Biochemist: Which surface of the target does the binder cover?

Structural biologist: A largely hydrophobic group of strands and their more polar flanking loops, on a C40 family peptidase from Terrisporobacter mayombei. The binder is a nanobody (VHH). The structures here are computed, as is every verdict on whether a change helps, harms or preserves binding; nothing is measured.

Biochemist: Here is the target, possibly a single domain of the protein: MKHKVQTPRVSRDQYKVGKSVSKSNLQPGDLIFSSTRSDGTVTHVGIYVGNSQMIHAPNSKSVVKKVDINNSYWNSVYVGAKRIL

And the starting nanobody: QVQLVESGGGSVQAGGSLRLSCAASGSGGTLLIMGWFRQAPGKEREGVAALIVATGPTYYANSVKGRFTVSLDNAKNTVYLQMNSLKPEDTALYYCAAVYASYPGGEVASVNIYWGQGTQVTVSA

This is the structural model for those sequences.
Amino acid sequence: MKHKVQTPRVSRDQYKVGKSVSKSNLQPGDLIFSSTRSDGTVTHVGIYVGNSQMIHAPNSKSVVKKVDINNSYWNSVYVGAKRIL
Amino acid sequence: QVQLVESGGGSVQAGGSLRLSCAASGSGGTLLIMGWFRQAPGKEREGVAALIVATGPTYYANSVKGRFTVSLDNAKNTVYLQMNSLKPEDTALYYCAAVYASYPGGEVASVNIYWGQGTQVTVSA
């Protein structure tokens, strides 16, 4: 095991949890994935809380706040959503 | 790595109550969701109740609505399941699950789901 090298995963594989959900079918508790990179690497994850709102999991550049999933910025970086429950 | 430890299971008669606890420990990033699943012998695992850490309860199975309440002590990273008016059909192994987000390398997002080993609930008629 100590000599085993794992290659980096392709960006799509990094959020292979749950079942895919279309944006029009979001329910509270669904995970929302976004990318600010041209290669599609997921750089943001949030959770849908209803009423077109999501809350980001914080990273080094952000604080926790509720945002509208349909504003032009978040719409432009949207990748997909997953339902765990 | 995150570890989930369930407790509070046991045997009760129908109509009774139990409170399950699940404490999350370790390092996994930001805790997004905690919840409870159950599996009875010969049946598939089913979701029971879950909450979003930031906003509170978000899911109850129809069979438990009005009887079970999920809650969180965020300071202890501990989710609870208060089970009232228990029925024999609630007999199952109850599992805690937790969903974490992390950013390995600073900007690349990752999501992981962690599971507990389960705690047995047995409800006799």

Numbering runs sequentially along each chain, with no antibody scheme. Each design is compared with its parent, the best so far.

Binder Val99, in CDR3, rests against target Ile84. Is predicted binding enhanced by p.Val99Met?

Structural biologist: No, it is diminished, so the parent stays. Methionine touches target Leu31 as well as Ile84, but its long, flexible chain may fit less well than compact, branched valine.

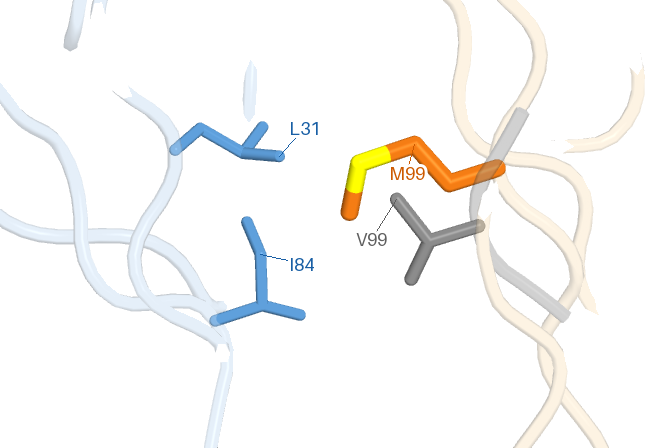
The p.Val99Met change beside target Leu31 and Ile84, with the old side chain gray, the new one orange and target residues blue. Here and below, any dashes link polar atoms that lie close in one sampled model; some don't hold up in repeat predictions, and the text doesn't count them.

Biochemist: Glu107 in CDR3 forms a salt bridge with target Arg37. Would p.Glu107Trp be preferred over the parent?

Structural biologist: No, neither is predicted to bind better, and Glu107 stays. Tryptophan lies against target Arg37, Thr41 and Thr43, and that packing may make up for the lost charge pair.

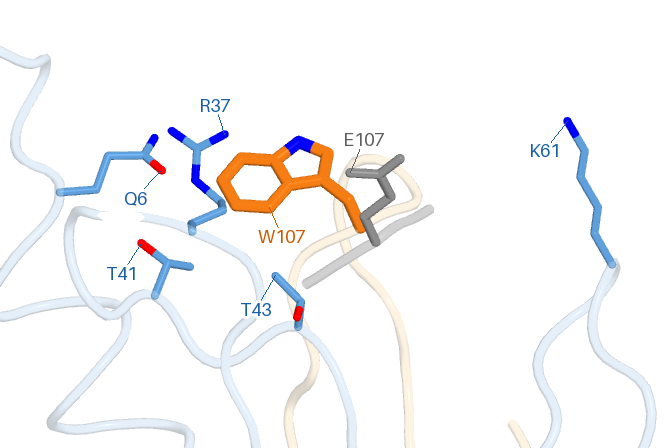
The p.Glu107Trp change with target Arg37, Thr41 and Thr43.

Biochemist: Ile33 in CDR1 contacts target Ile47. Does p.Ile33Trp give the target a stronger partner?

Structural biologist: Yes, a far stronger one by prediction, and it becomes the parent. The broad indole spans target Ile47, Ile84 and Leu85, probably burying hydrophobic surface that isoleucine cannot reach. The nanobody also shifts. Its Ile52 gains target Val49, its Tyr59 meets Leu85, and its Thr58 trades a hydrogen bond to the Pro28 backbone for packing against that residue.

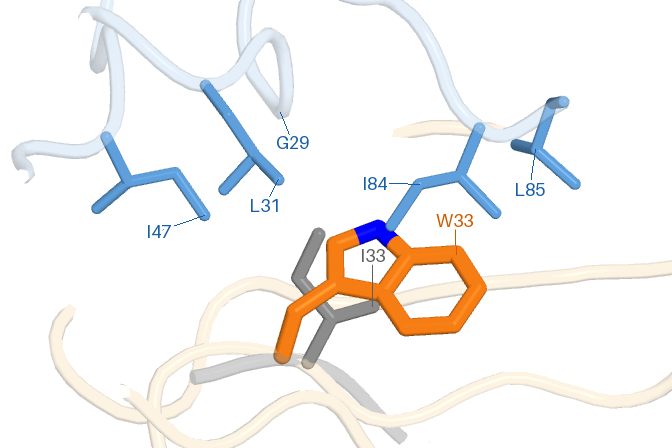
The p.Ile33Trp change with target Ile47, Ile84 and Leu85.

Biochemist: Tyr103 in CDR3 lies against target His44, Ala57, Pro58 and Asn59, and hydrogen-bonds to the backbone of Val45 and Ala57. What does p.Tyr103His do to the strength of the complex?

Structural biologist: It greatly weakens the modelled complex, so tyrosine stays. Histidine bonds to the backbone of target Thr43 and Pro58 instead, and the packing is lost. The smaller ring seems unable to fill the site or reach the original partners.

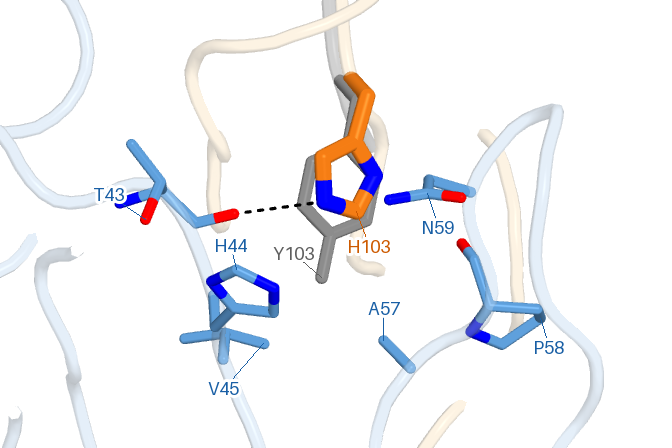
The p.Tyr103His change with target Thr43, His44, Val45, Ala57, Pro58 and Asn59.

Biochemist: Tyr59 in CDR2 leans on target Leu85. Is p.Tyr59Ile predicted to be the better binder?

Structural biologist: No, it is predicted to be worse and is dropped. Isoleucine touches target Leu85 and Pro28, but binder Thr58 loses Pro28. A flat ring may cover the leucine better without disturbing its neighbour.

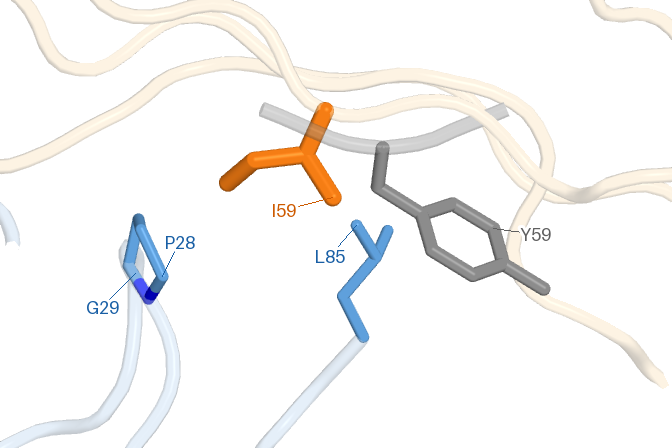
The p.Tyr59Ile change with target Pro28, Gly29 and Leu85.

Biochemist: Ala109 in CDR3 sits against target Val42, Thr43 and His44, with a backbone-to-backbone hydrogen bond to Val42. Explain what p.Ala109Val does to binding.

Structural biologist: It leaves predicted binding about unchanged, and alanine stays. Valine keeps those contacts and adds target Val45, while binder Tyr103 loses its hydrogen bond to that residue. Gain and loss may cancel.

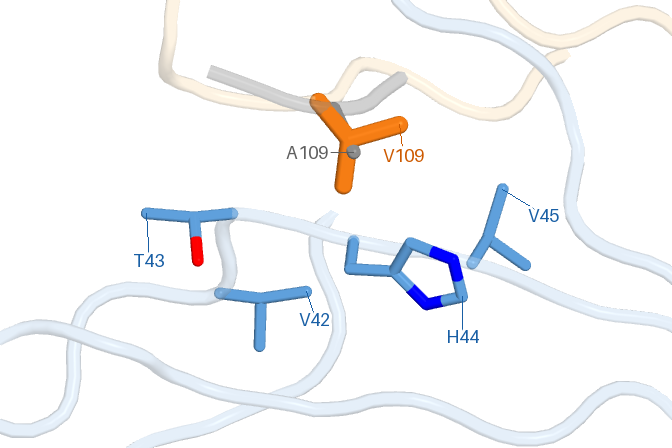
The p.Ala109Val change with target Val42, Thr43, His44 and Val45.

Biochemist: Thr55 in CDR2 touches target Val49. Is binding enhanced by p.Thr55Ser?

Structural biologist: No, predicted binding is greatly diminished, so threonine stays. Serine makes no lasting contact and the nanobody moves. Binder Thr58 leaves target Pro28, binder Ala109 loses its backbone bond to Val42, and binder Val108 slides from Thr41 to Val42 and Thr43, pairing with the Thr43 backbone. Threonine's methyl group may help hold the whole arrangement in register.

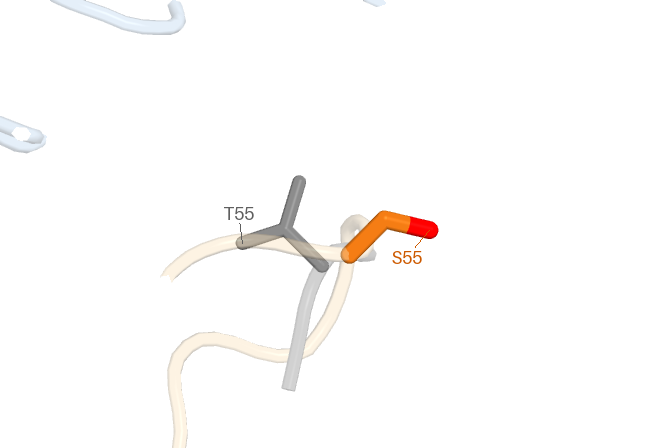
The p.Thr55Ser change, with the old binder laid onto the new pose and no target residue close enough to draw.

Biochemist: Ile52 in CDR2 covers target Pro28, Gly29, Ile47 and Val49. Would p.Ile52Thr be preferred over the parent?

Structural biologist: No, they are predicted to bind about equally, and Ile52 stays. Threonine retains only target Gly29 and Ile47. As the binder shifts, Trp33 loses target Ile47, Val99 loses Leu31, and Tyr103 loses its bond to Val45. However, binder Leu32 gains target Leu31 and Val45, and binder Ala54 gains Ile47, which may compensate.

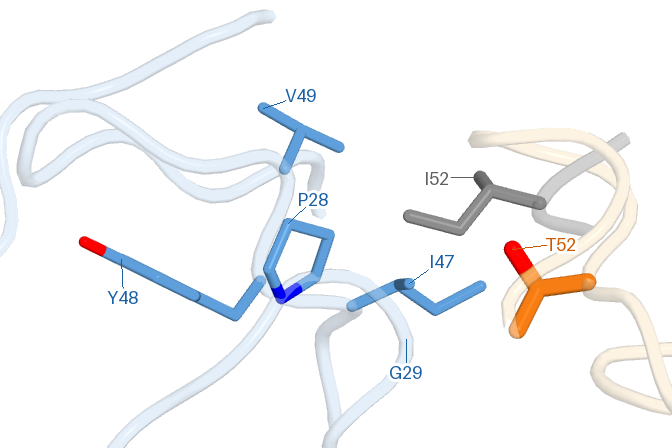
The p.Ile52Thr change with target Pro28, Gly29, Ile47 and Val49.

Biochemist: Val108 in CDR3 contacts target Thr41. Does p.Val108Arg make a stronger partner?

Structural biologist: No, an equivalent one in the predictions, so the parent stands. Arginine also rests on target Thr41, and its charge finds no partner, suggesting a tolerant, partly exposed position.

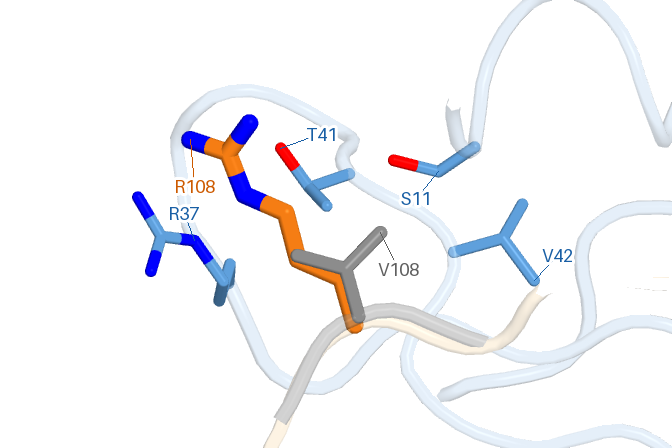
The p.Val108Arg change with target Arg37, Thr41 and Val42.

Biochemist: Thr30 in CDR1 now touches target Ala57. What does p.Thr30Ile do to the strength of the complex?

Structural biologist: Nothing notable is predicted, and threonine stays. Isoleucine touches the same alanine, so its extra hydrophobic bulk apparently finds little to bury.

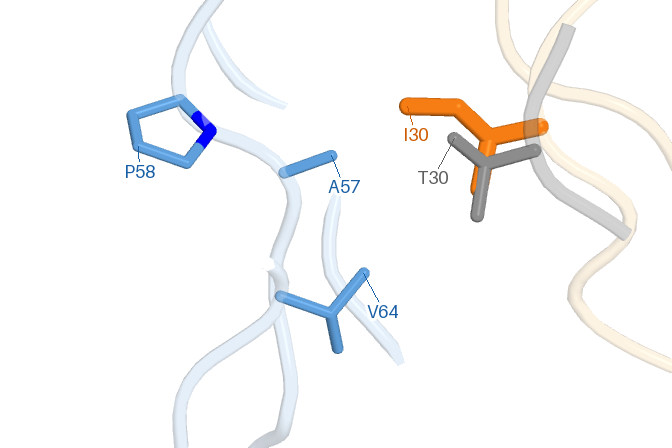
The p.Thr30Ile change with target Ala57, Pro58 and Val64.

Biochemist: Trp33 in CDR1 spans target Ile47, Ile84 and Leu85. Is p.Trp33Pro predicted to be the better binder?

Structural biologist: No, it is predicted to be far worse, and tryptophan remains. Proline touches target Leu31, Ile47 and Leu85 but misses Ile84. The binder shifts, with Ile52 losing target Val49, Tyr59 losing Leu85 and Val99 losing Leu31. Like isoleucine, proline is probably too small for this patch, and it may also strain the backbone.

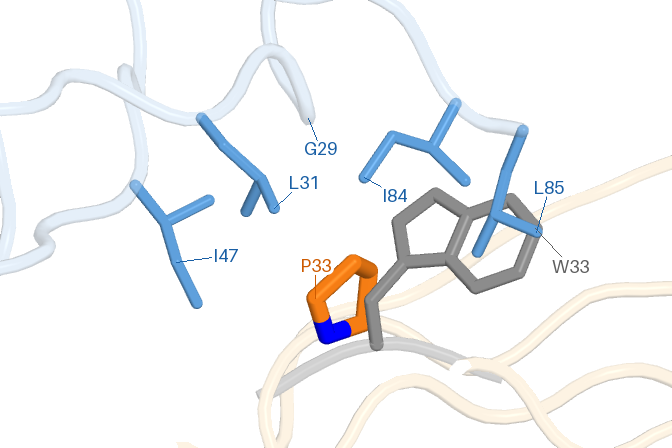
The p.Trp33Pro change with target Leu31, Ile47, Ile84 and Leu85.

Biochemist: Ser110 in CDR3 only grazes target Gln14. Explain what p.Ser110Glu does to binding.

Structural biologist: It enhances predicted binding, and this design becomes the parent. Glutamate holds no persistent contact with the target, so contacts do not explain the gain. Longer-range attraction to target Arg9 is conceivable, but only a guess.

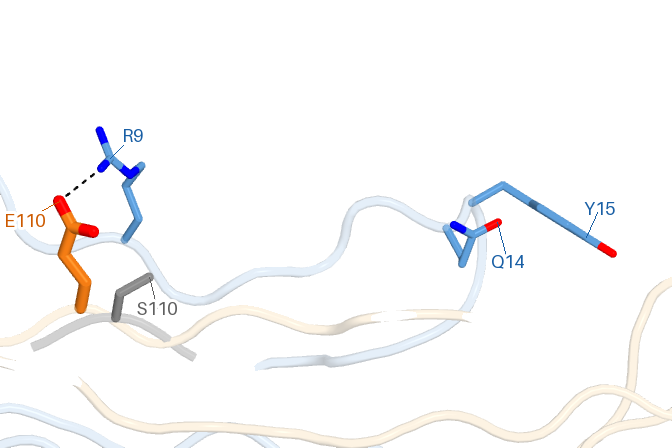
The p.Ser110Glu change with target Arg9, Gln14 and Tyr15.

Biochemist: Tyr103 in CDR3 still has its packing and hydrogen bonds around target Val45 and Ala57. Is binding enhanced by p.Tyr103Val?

Structural biologist: No, predicted binding falls sharply, and tyrosine stays. Valine, presumably too short, makes no stable contact. In the shifted pose, binder Thr30 loses target Ala57, and binder Ile52 loses Pro28 and Val49. New contacts from binder Ala50, Glu107 and Ile113 to target Leu85, Arg37 and Ile84, respectively, do not appear to compensate.

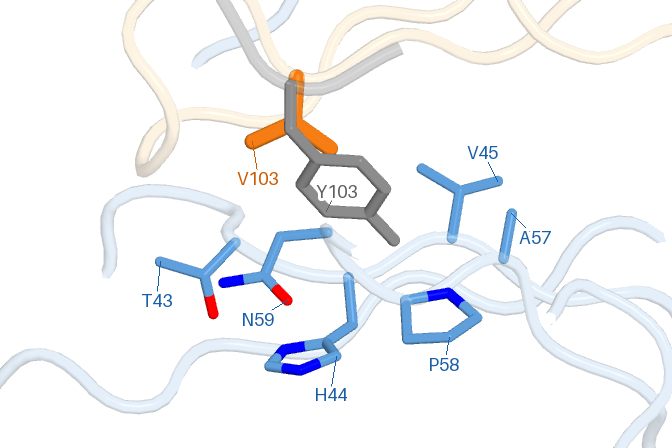
The p.Tyr103Val change with target His44, Val45, Ala57, Pro58 and Asn59.

Biochemist: With that same tyrosine and its contacts as the reference, would p.Tyr103Leu be preferred?

Structural biologist: No, the parent is predicted to bind better and is retained. Leucine merely brushes target Thr43. Together with histidine and valine, it suggests that neither polarity nor hydrophobicity suffices here. Tyrosine combines a long reach, a broad ring and a hydrogen-bonding tip.

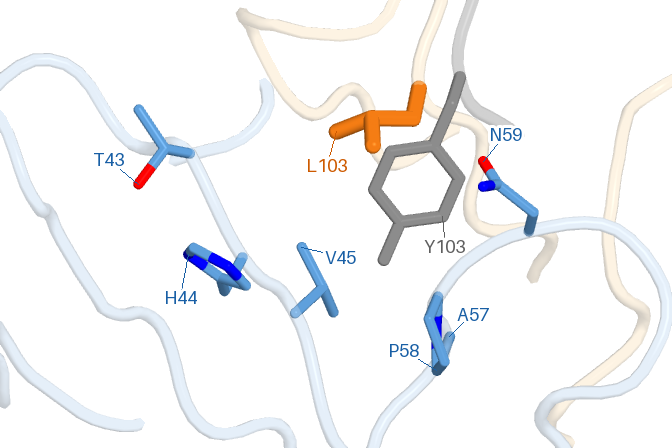
The p.Tyr103Leu change with target Thr43, His44, Val45, Ala57, Pro58 and Asn59.

Biochemist: Thr58 in CDR2 rests on target Pro28. Does p.Thr58Tyr give the target a stronger partner?

Structural biologist: Yes, a stronger one is predicted, and it becomes the parent. Tyrosine covers both target Pro28 and Gly29. Aromatic rings pack well against proline, and glycine leaves its backbone accessible, which probably suits a flat side chain.

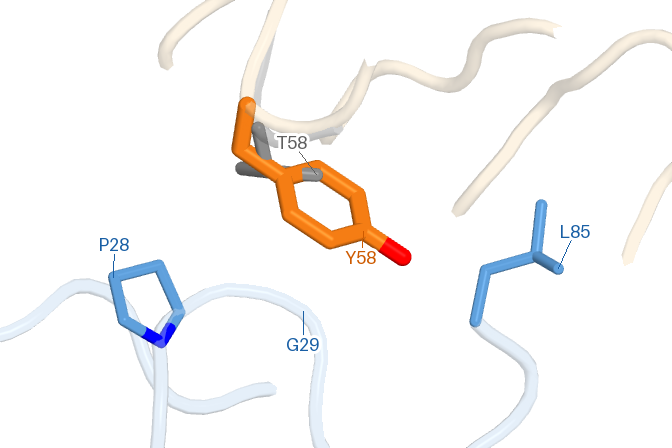
The p.Thr58Tyr change with target Pro28, Gly29 and Leu85.

Biochemist: Ala109 in CDR3 still contacts target Val42, Thr43 and His44, with its backbone bond to Val42. What does p.Ala109Phe do to the complex?

Structural biologist: It weakens it in the predictions, so alanine stays. Phenylalanine adds target Val45 to the packing, but the backbone bond breaks and the binder shifts. Its Ala101 loses target Val45, and its Tyr103 neither packs against nor bonds to Ala57. There seems to be room for valine here, but not for a phenyl ring.

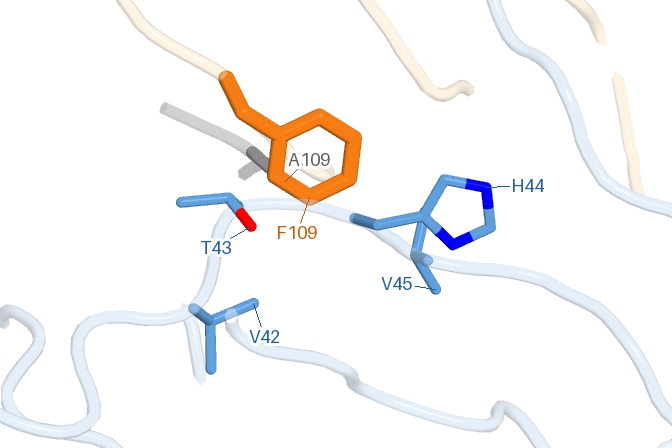
The p.Ala109Phe change with target Val42, Thr43, His44 and Val45.

Biochemist: Ile113 in CDR3 now makes only glancing contact with target Ser11. Is p.Ile113Val predicted to be the better binder?

Structural biologist: No, it is predicted to be comparable, and isoleucine stays. Valine settles against target Val17, but this peripheral contact seems to add little.

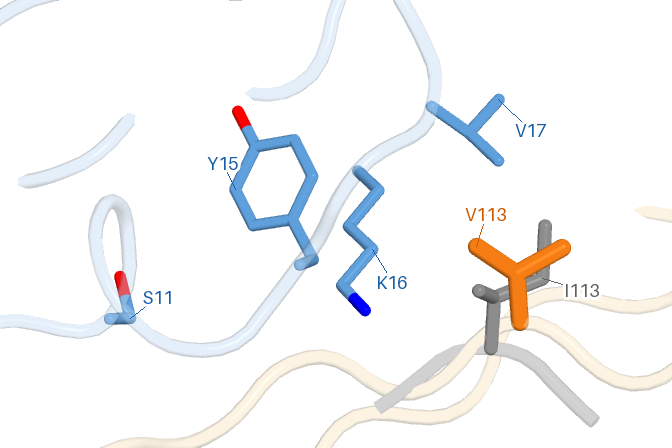
The p.Ile113Val change with target Ser11 and Val17.

Biochemist: Val99 in CDR3 now touches target Leu31 and Ile84. Explain what p.Val99Ile does to binding.

Structural biologist: Predicted binding is essentially unchanged, so valine stays. Isoleucine meets the same residues. Unlike methionine, it shares valine's branching close to the backbone, which may be why it is tolerated.

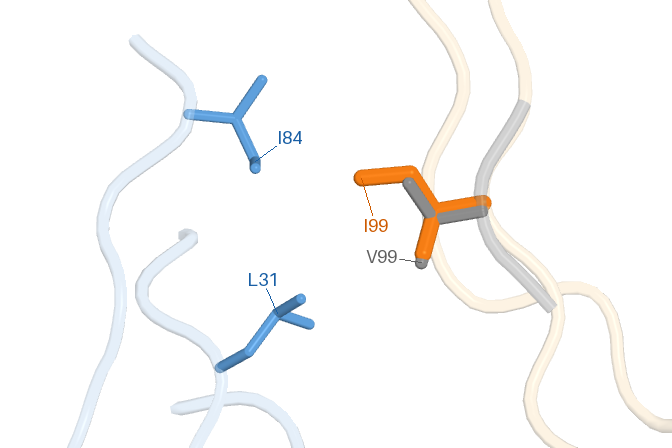
The p.Val99Ile change with target Leu31 and Ile84.

Biochemist: Which design is best overall?

Structural biologist: The one carrying p.Ile33Trp/p.Thr58Tyr/p.Ser110Glu. Its interface is confidently modelled, and it is predicted to bind far better than the starting nanobody.

Its sequence is: QVQLVESGGGSVQAGGSLRLSCAASGSGGTLLWMGWFRQAPGKEREGVAALIVATGPYYYANSVKGRFTVSLDNAKNTVYLQMNSLKPEDTALYYCAAVYASYPGGEVAEVNIYWGQGTQVTVSA

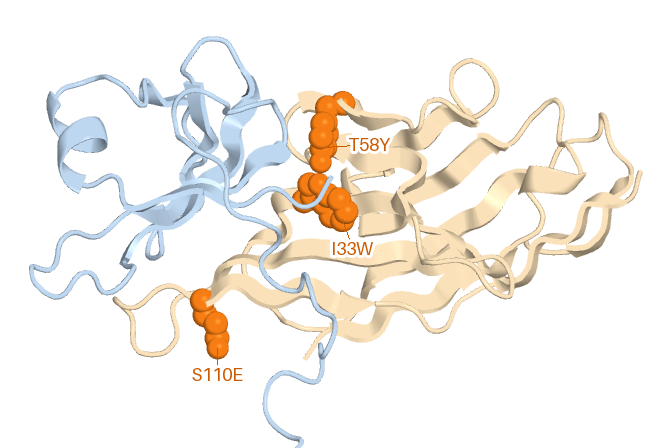
The whole final complex, with the target pale blue, the binder pale orange and the side chains that differ from the start as orange spheres.

Biochemist: So what does this target want from a binder?

Structural biologist: The predictions favor aromatic cover on its hydrophobic face: binder Trp33 across target Ile47, Ile84 and Leu85, binder Tyr58 over Pro28 and Gly29, and binder Tyr59 on Leu85. Binder Thr55 should keep its methyl group for the contact with target Val49.

In CDR3, they favor Tyr103 bonded to the backbone of target Val45 and Ala57, a small residue at 109 that preserves backbone pairing with target Val42, and valine or isoleucine at 99. Glutamate at 110 is favored too, though the reason is unclear. Binder positions 30, 52, 107, 108 and 113 tolerate the changes tried without gaining from them.

They disfavor smaller side chains at binder positions 33, 55, 59 and 103, methionine at 99, and a bulky ring at 109. Extra contacts alone do not ensure better predicted binding, especially when they displace existing ones.